The target is a DUF1439 domain-containing protein from Gallionella sp.

Target sequence: MPHEYLVTHAKLDEKLERSFPIHRELGQGLFSTTIDVPELGFGAAQNRISLTSGFSVHSVLSNDMRGRFVMTFALRYDAIQHAIFLQDTRFESLKIEPENTYAEVLRAALDRVLDAYLTENPLYRFRSDELHFAGTDIEITGIEVATDGIRLKLAPKPQPH

Starting minibinder: NETEEEKEEKEKKKQGLFKRLLKKYKKKKKKGEAGDIEIEIDEEDQEYASLMGDEDMEKLKKFIKSLDD

This is the structural model for those sequences.
């Protein structure tokens, strides 16, 4: 039985590519945005994941805009759903072009919408056959950011009396 | 079939309207007015507001009010 399991960068990218692009309305419906497939970064020293993505914005108030954001997160494993979630969101940067009067308010609205979407949907959900090891019941005892993916710590479950 | 110049002029007017309404809202809020602050469209605003439909104007007012939340 292995003591750890690595969810690779490639597997995480594959999951993101199936979930994105996403479309959201902002500002009480005044803006519509399309958010592109994010690029993952692995901050092993800080134990945080980064997501970097571009987005486009359409509105009756303005000509089309484009932007990019960087967000970082801590990891959480949900044993009931058998899934990795993001939590503890930090909005590191956001830039919108062309510069206009809406940029600050769009930043606030995007922060709210992206935080909700990215923390409420799993980053990765395990298939039922991914964590089975020769009939051994497994407990996840830890999760951490690695340089090349996400590392889960594994232990045998205590046997009930 | 709008020209590029016509599009830019309309966008400039809409940004001006946004700025004016936001300024009016903030001014009333600083005065400490209680309750639901009404954003009023005066005669000077009316020309710019004509670039918006009634529904979009209500969305704009709601959006401005939401910026304080």
């Amino acid at each position: 039985m292995p003591h750890e399991y690595l969810v690779t960068h490639a597997k995480l990218d594959e999951k993101l590519e199936r979930s994105f692009p996403i479309h959201r309305e902002l500002g009480q419906g005044l803006f519509s945005t399309t958010i592109d497939v994010p690029e993952l970064g692995f901050g092993a020293a800080q134990n945080r994941i980064s997501l970097t993505s571009g987005f486009s914005v359409h509105s009756v108030l303005s000509n089309d805009m484009r932007g990019r954001f960087v967000m970082t997160f801590a990891l959480r494993y949900d044993a009931i759903q058998h899934a990795i979630f993001l939590q503890d969101t930090r909005f590191e940067s956001l830039k919108i072009e062309p510069e206009n009067t809406y940029a600050e308010v769009l930043r606030a609205a995007l922060d709210r919408v992206l935080d909700a979407y990215l923390t409420e949907n799993p980053l990765y959900r395990f298939r039922s056959d991914e964590l089975h090891f020769a009939g051994t019941d497994i407990e996840i005892t830890g999760i951490e950011v690695a340089t090349d993916g996400i590392r889960l710590k594994l232990a045998p479950k205590p046997q009930p009396h | 079939n709008e020209t590029e110049e016509e599009k830019e002029e309309k966008e400039k007017k809409k940004q001006g309207l946004f700025k004016r309404l936001l300024k009016k809202y903030k001014k009333k809020k600083k005065k400490g007015e209680a309750g639901d602050i009404e954003i009023e469209i005066d005669e000077e605003d009316q020309e710019y507001a004509s670039l918006m439909g009634d529904e979009d104007m209500e969305k704009l007012k709601k959006f401005i009010k939401s910026l304080d939340d």

All structures and binding outcomes here are computed, and none comes from a measurement.

The first trial makes two substitutions in the binder's first helix, Q15E and L22K, and the variant is predicted to bind more tightly than the starting design. Gln15 lies against the target's Tyr102, whereas Glu15 settles on the target's Thr101 and hydrogen bonds to it, backbone included. Position 22 has no lasting contact as either leucine or lysine. The new hydrogen bonds are the visible explanation, although the two substitutions are not separated here. Both go forward in what is now the parent, the best design so far.

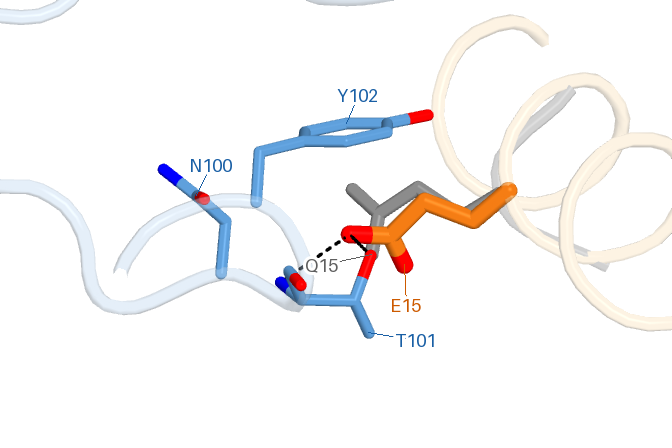
Q15E beside the target's Asn100, Thr101 and Tyr102, with the old side chain in gray, the new one in orange and target residues in blue. Only one of the repeated predictions is pictured each time, with dashes for its possible hydrogen bonds; the text counts only contacts that most of the models share.

Trial 2 stays on that helix with E11F and F18Y, and the prediction is for tighter binding. The binder's Glu11 rests on the target's Ser62 and Asn63 and hydrogen bonds to the latter. Phe11 gives up that bond but extends the contact to Leu61, a hydrophobic partner well suited to a ring. Tyr18 keeps the old phenylalanine's contact with the target's Tyr102 and adds Thr101. Either could account for the gain, and the pair joins the parent.

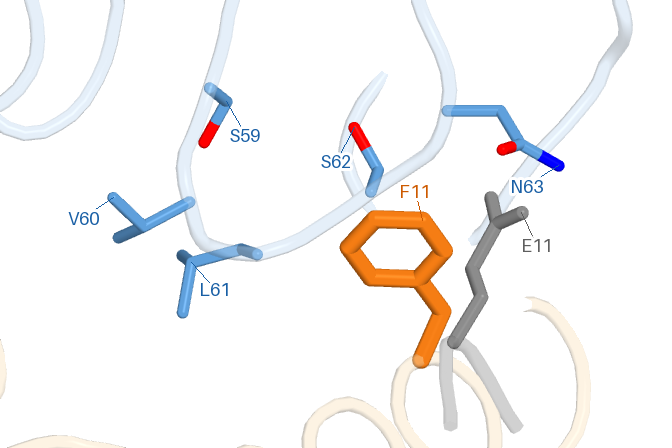
E11F with the target's Ser59, Val60, Leu61, Ser62 and Asn63.

With K59E and F63W, in the binder's third helix, trial 3 is predicted to bind much more weakly. In the parent, Lys59 leans on the target's Leu30, and Phe63 sits among Gly27, Leu30, Phe31 and Val105. The variant cannot be placed reliably on the target, so there are no new contacts to read. Tryptophan may be too large for that patch, or glutamate may cover Leu30 less well than lysine's long aliphatic stem. Neither is kept.

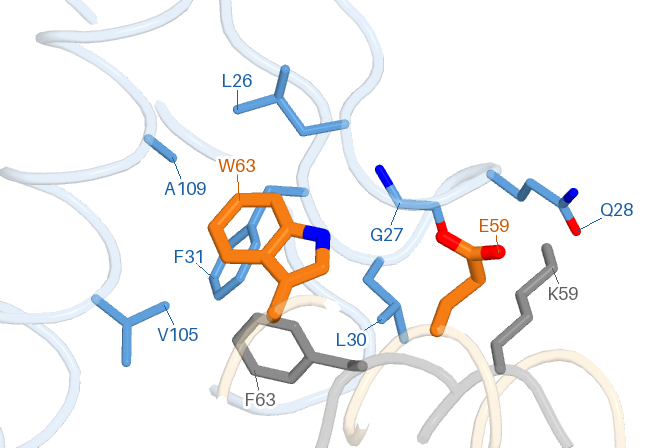
K59E and F63W near the target's Gly27, Gln28, Leu30, Phe31 and Val105.

Trial 4 tests L60F alone, and predicted binding is far weaker. The binder's Leu60 touches the target's Leu30, and with phenylalanine there the model finds no convincing arrangement of the complex. Both side chains are hydrophobic, so the likely problem is shape, with a broad, rigid ring fitting poorly where the branched leucine sits. Leu60 stays.

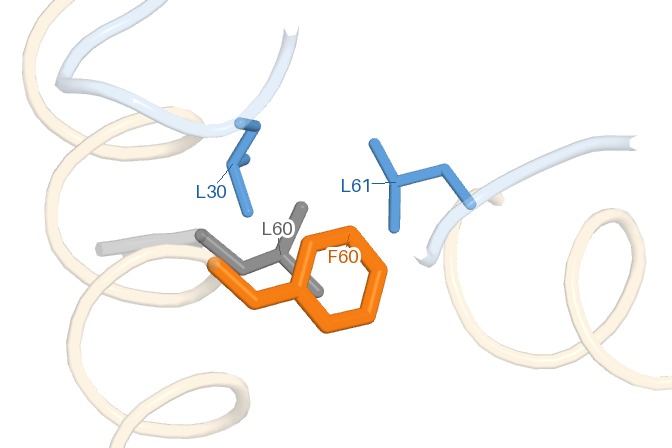
L60F next to the target's Leu30 and Leu61.

Trial 5 combines I37E, I41V and F63M, and is also predicted to bind much more weakly. Ile37 and Ile41 are binder loop residues with no persistent target contact, while Phe63 occupies the patch around the target's Leu30 and Phe31. No trustworthy complex emerges. The loss could come from the interface or from a disturbance of the binder's own fold, and all three substitutions are dropped.

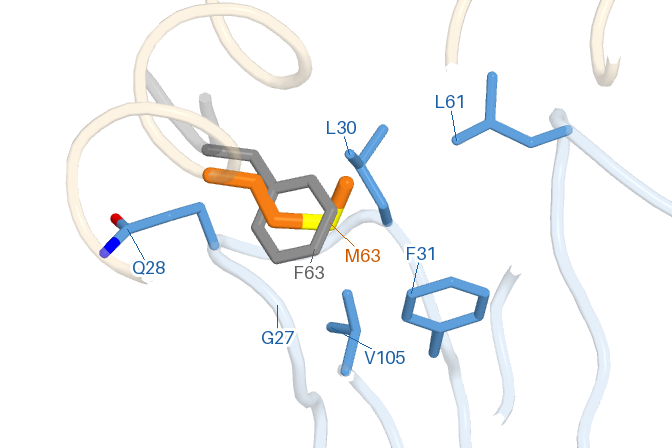
F63M among the target's Gly27, Gln28, Leu30, Phe31, Leu61 and Val105.

In trial 6, F63M is combined with L51G and D56Q, giving a variant predicted to bind more tightly. Met63 reaches the same four target residues as phenylalanine does: Gly27, Leu30, Phe31 and Val105. Gln56 only grazes the target's Val60, on which Asp56 rests, and loop position 51 is off the interface before and after. Elsewhere, the binder's Met52 loses its hold on Leu61, but the first helix gains contacts: Glu15 with the target's Tyr102, Lys19 with Thr101, and Lys22 with Glu104 through a salt bridge.

The binder may be seating itself a little differently, though no single substitution can be credited. Methionine is evidently acceptable at 63, which turns suspicion for trial 5 toward the isoleucine substitutions. All three new residues are carried forward.

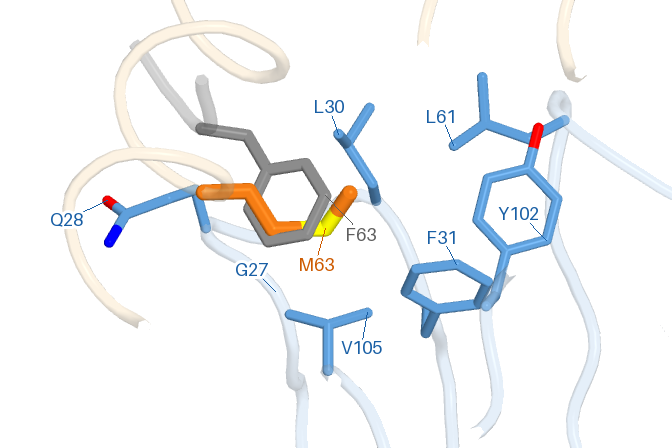
F63M with the target's Gly27, Leu30, Phe31, Tyr102 and Val105.

Y18I, in trial 7, is predicted to bind much more weakly. The binder's Tyr18 lies across the target's Thr101 and Tyr102, and with isoleucine the complex is no longer modelled with confidence. Phenylalanine and tyrosine both reach Tyr102, so the site probably wants the length and flat face of an aromatic ring, which a short, β-branched side chain cannot supply. The parent retains Tyr18.

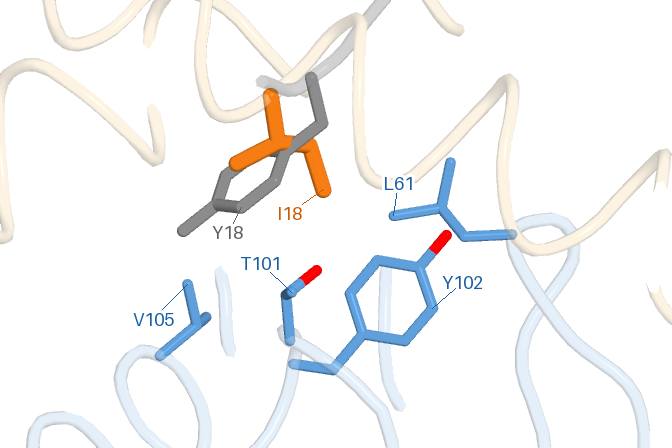
Y18I beside the target's Leu61, Thr101, Tyr102 and Val105.

Trial 8 pairs F11K with M63F, and the model predicts far weaker binding. Lys11 stays on the target's Ser62 and Asn63 and hydrogen bonds to the Ser62 backbone, but lacks phenylalanine's contact with Leu61. Phe63 touches everything Met63 does, plus Gln28. Meanwhile the binder's Glu15 leaves Tyr102, and both Lys22 and Leu67 lose the target's Glu104. A new hydrogen bond and an added contact apparently do not make up for these losses. The blame cannot be divided between the substitutions, and both are discarded.

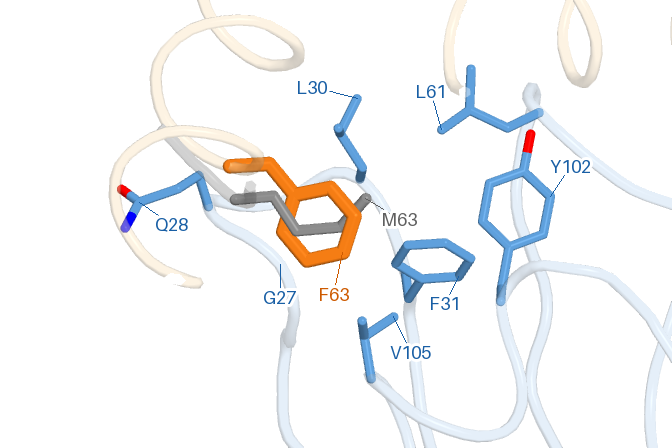
M63F among the target's Gly27, Gln28, Leu30, Phe31 and Val105.

Trial 9 makes the single reversion F11E, which is predicted to bind more weakly. Glu11 hydrogen bonds to the target's Asn63, backbone included, and still touches Ser62, but it does not reach Leu61. The binder's Glu8 also loses its hydrogen bond to Asn63. This isolates position 11, where covering Leu61 seems to be worth more than polar bonds that must compete with water. Phe11 remains.

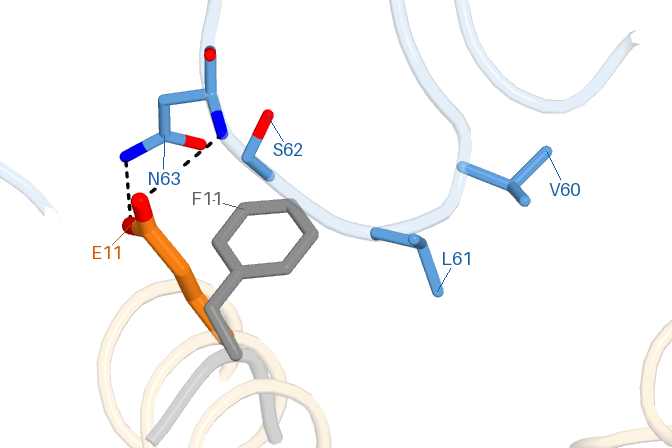
F11E with the target's Val60, Leu61, Ser62 and Asn63.

For K14G with K59I, trial 10, the prediction is much weaker binding. In the parent, Lys14 hydrogen bonds to the backbone of the target's Val60 and lies along Leu61, while Lys59 touches Gln28 and Leu30. The variant has no dependable placement. Glycine removes the side chain needed for both interactions at 14 and tends to loosen a helix, and isoleucine shortens the reach at 59. Either could be responsible, and both lysines stay for this round.

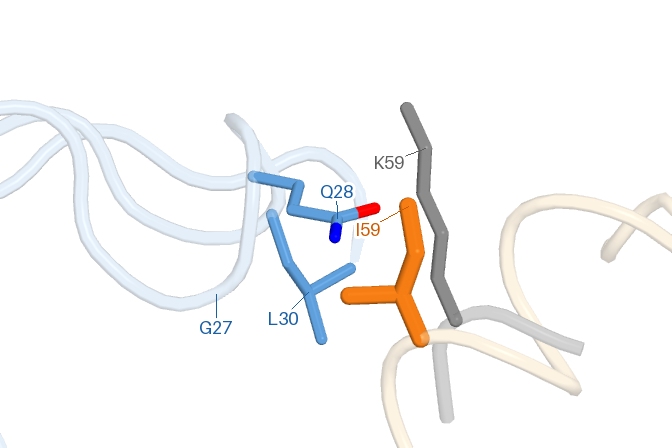
K59I near the target's Gly27, Gln28 and Leu30.

Trial 11 is K62E, and predicted binding is essentially unchanged. The binder's Glu62 rests against the target's Gln28 just as Lys62 does. Since that partner is uncharged, the contact plausibly depends little on the sign of the charge. With nothing gained, the parent keeps its lysine.

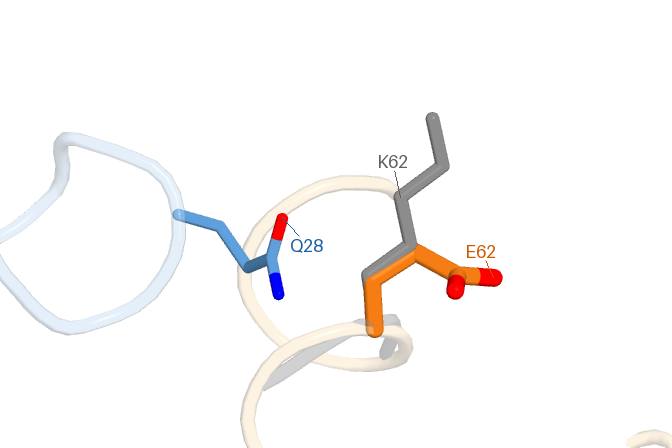
K62E beside the target's Gln28.

The reversion E15Q, trial 12, is predicted to bind far more weakly. The binder's Glu15 sits on the target's Thr101 and Tyr102, and the glutamine variant yields no credible complex. The two side chains are almost the same size, which points to the carboxylate, a strong hydrogen-bond acceptor, as the useful feature. The result also supports a role for Q15E in the first trial. Glu15 is retained.

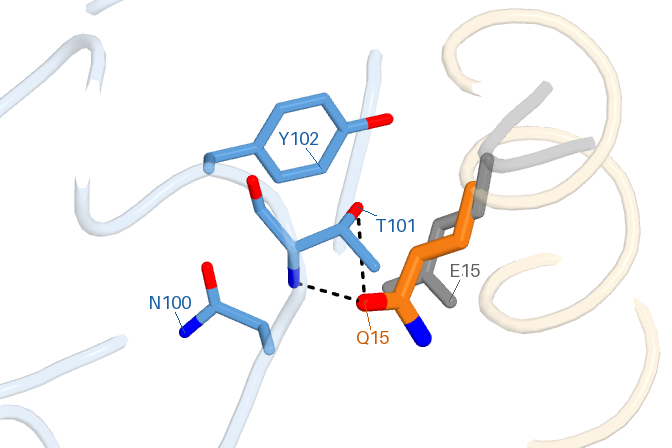
E15Q with the target's Asn100, Thr101 and Tyr102.

Trial 13 applies F11E and E15Q together and is predicted to bind more weakly than the parent. Glu11 again lacks the contact with the target's Leu61, while bonding to the Asn63 backbone, and the binder's Glu8 again loses its bond to Asn63. Gln15 is placed this time, touching the target's Asn100, Thr101 and Tyr102 and hydrogen bonding to the Thr101 backbone. The drop is smaller than with E15Q alone, which the contacts do not explain. Glutamine can therefore occupy the site, and its penalty seems to depend on context. The parent is unchanged.

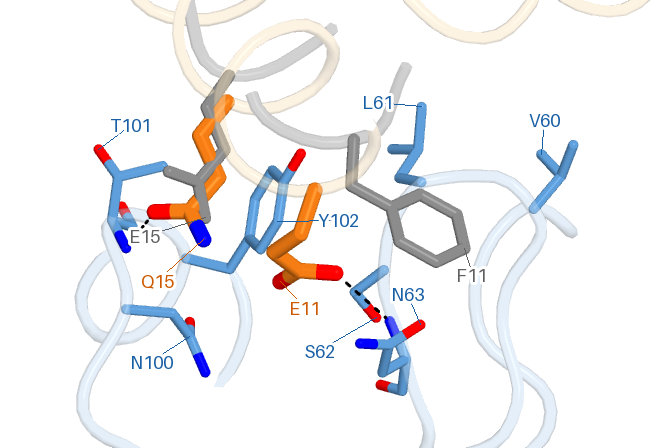
F11E and E15Q with the target's Val60 to Asn63 and Asn100 to Tyr102.

Y18V and K59T make up trial 14, for which much weaker binding is predicted. They replace the ring on the target's Thr101 and Tyr102, and the long chain on Gln28 and Leu30, with short β-branched residues that are also less comfortable in helices. The model cannot settle on a binding mode. Given the result with Y18I, valine at 18 could be enough to explain this, so little is learned about position 59. Neither is adopted.

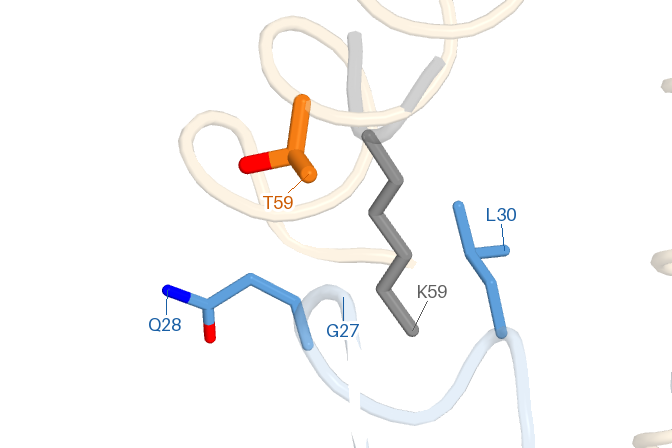
K59T near the target's Gly27, Gln28 and Leu30.

Trial 15, with E15D and L67M, is predicted to bind much more weakly. The parent's Leu67 touches the target's Glu104 and Val105, and the variant's placement is too uncertain to show what becomes of those contacts. Aspartate preserves the charge at 15 but is one methylene shorter, so it may fall short of Thr101 and Tyr102. Methionine at 67 may contribute as well, and both are set aside.

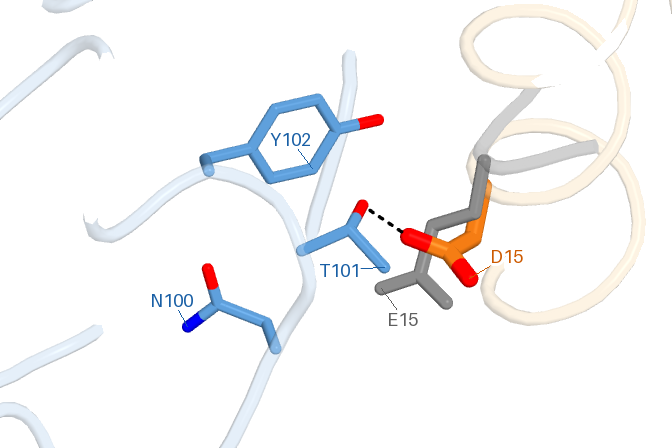
E15D beside the target's Asn100, Thr101 and Tyr102.

In trial 16 the substitutions are E15P and M52Q, and binding is again predicted to be far weaker. No reliable complex is obtained. The binder's Met52 only brushes the target's Leu61 in this parent, so proline is the stronger suspect. It removes the carboxylate facing Thr101 and, lacking a backbone NH, is likely to distort the first helix where it meets the target. The parent stands.

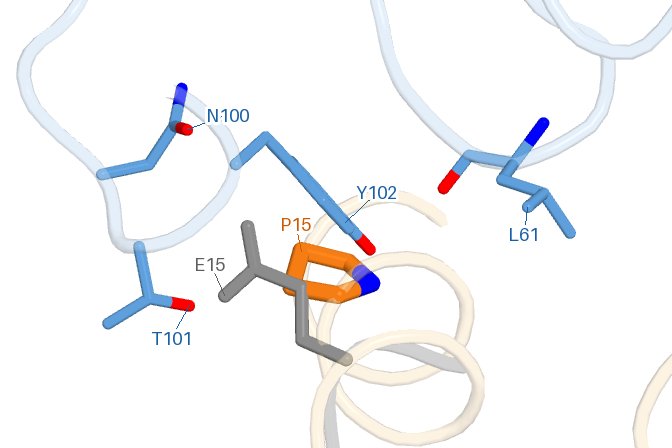
E15P with the target's Leu61, Asn100, Thr101 and Tyr102.

Trial 17 introduces K14R, which is predicted to bind more tightly. Like lysine, Arg14 hydrogen bonds to the backbone of the target's Val60 and lies against Leu61. The binder's Met52 regains its contact with Leu61, while Glu8 loses its bond to Asn63 and Leu67 leaves Glu104. These shifts do not clearly explain the gain, though the flat guanidinium group may offer better geometry to the backbone carbonyl and more surface to the leucine. Arg14 becomes part of the parent.

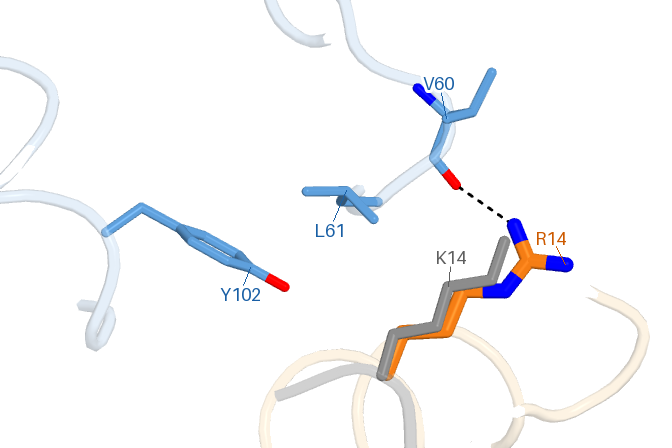
K14R next to the target's Val60, Leu61 and Tyr102.

With I41V and Q46K, trial 18 is predicted to bind about as well as the parent. Neither position, one in a binder loop and the other in its second helix, makes a sustained target contact before or after. The apparent tolerance of Val41 leaves I37E as the likeliest cause of the loss in trial 5, although it is never tested alone. The pair is not carried forward.

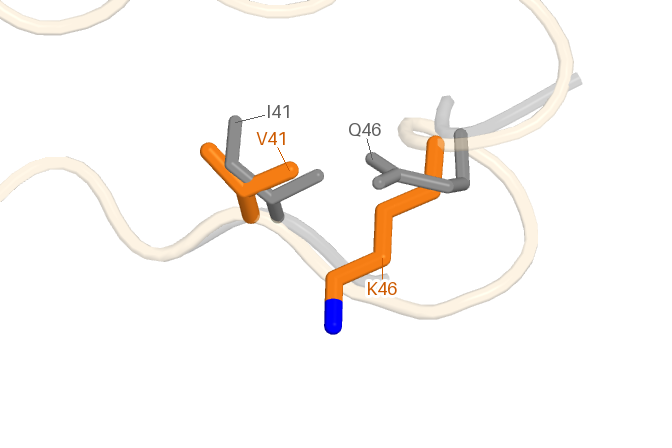
I41V and Q46K, with no target residue close enough to be drawn.

Trial 19 is G16I, and the variant is predicted to bind much more weakly. The binder's Gly16 has no regular contact with the target, yet with isoleucine the complex cannot be modelled convincingly. Lost contacts are no explanation here. A bulky side chain directly after Glu15 may disturb how the first helix sits within the binder. Gly16 stays.

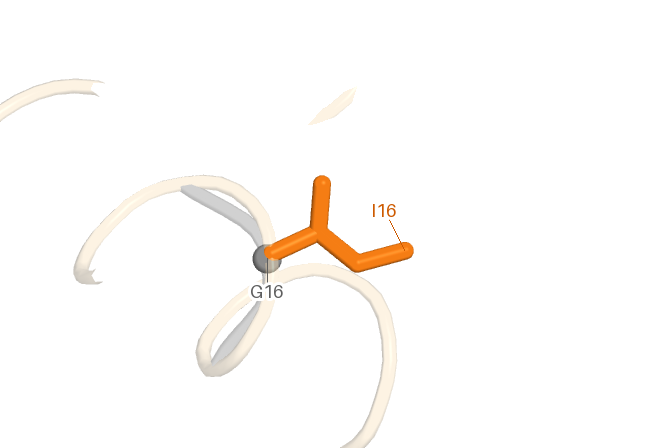
G16I, with the variant laid onto the parent's pose and no target residue near enough to be drawn.

The best design overall is the one from trial 17, carrying E11F, K14R, Q15E, F18Y, L22K, L51G, D56Q and F63M. It is predicted to bind much more tightly than the start, and its interface is modelled with confidence.

Final sequence: NETEEEKEEKFKKREGLYKRLKKKYKKKKKKGEAGDIEIEIDEEDQEYASGMGDEQMEKLKKMIKSLDD

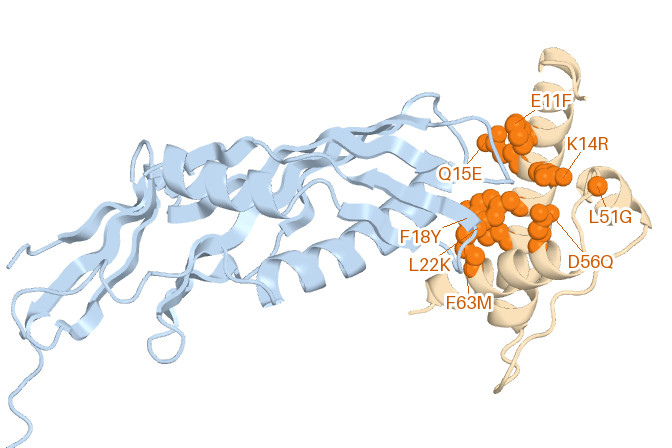
The final complex, with the target in pale blue, the binder in pale orange and the side chains that differ from the start as orange spheres.

On the binder's first helix, the predictions favor residues that hold two target segments, Val60 to Asn63 and Thr101 to Glu104. For the former, they prefer phenylalanine at 11 to cover Leu61, and arginine at 14 to lie on Leu61 and bond to the Val60 backbone. For the latter, they prefer glutamate at 15 and an aromatic ring at 18 against Thr101 and Tyr102. Lys19 touches Thr101 and Lys22 pairs with Glu104, though neither is tested on its own.

On the third helix, the favored design covers the target's Leu30, Phe31 and Val105 with Leu60, Met63 and Leu67. Lys59 adds contact with Leu30, and every variant replacing it fares poorly, though always alongside another substitution. Position 62 accepts either charge. The predictions argue against charged residues at 11, short branched ones at 18 and a ring at 60, and less certainly against aspartate or proline at 15 and tryptophan at 63. They also favor leaving Gly16, and probably Ile37, alone, even though neither holds the target directly.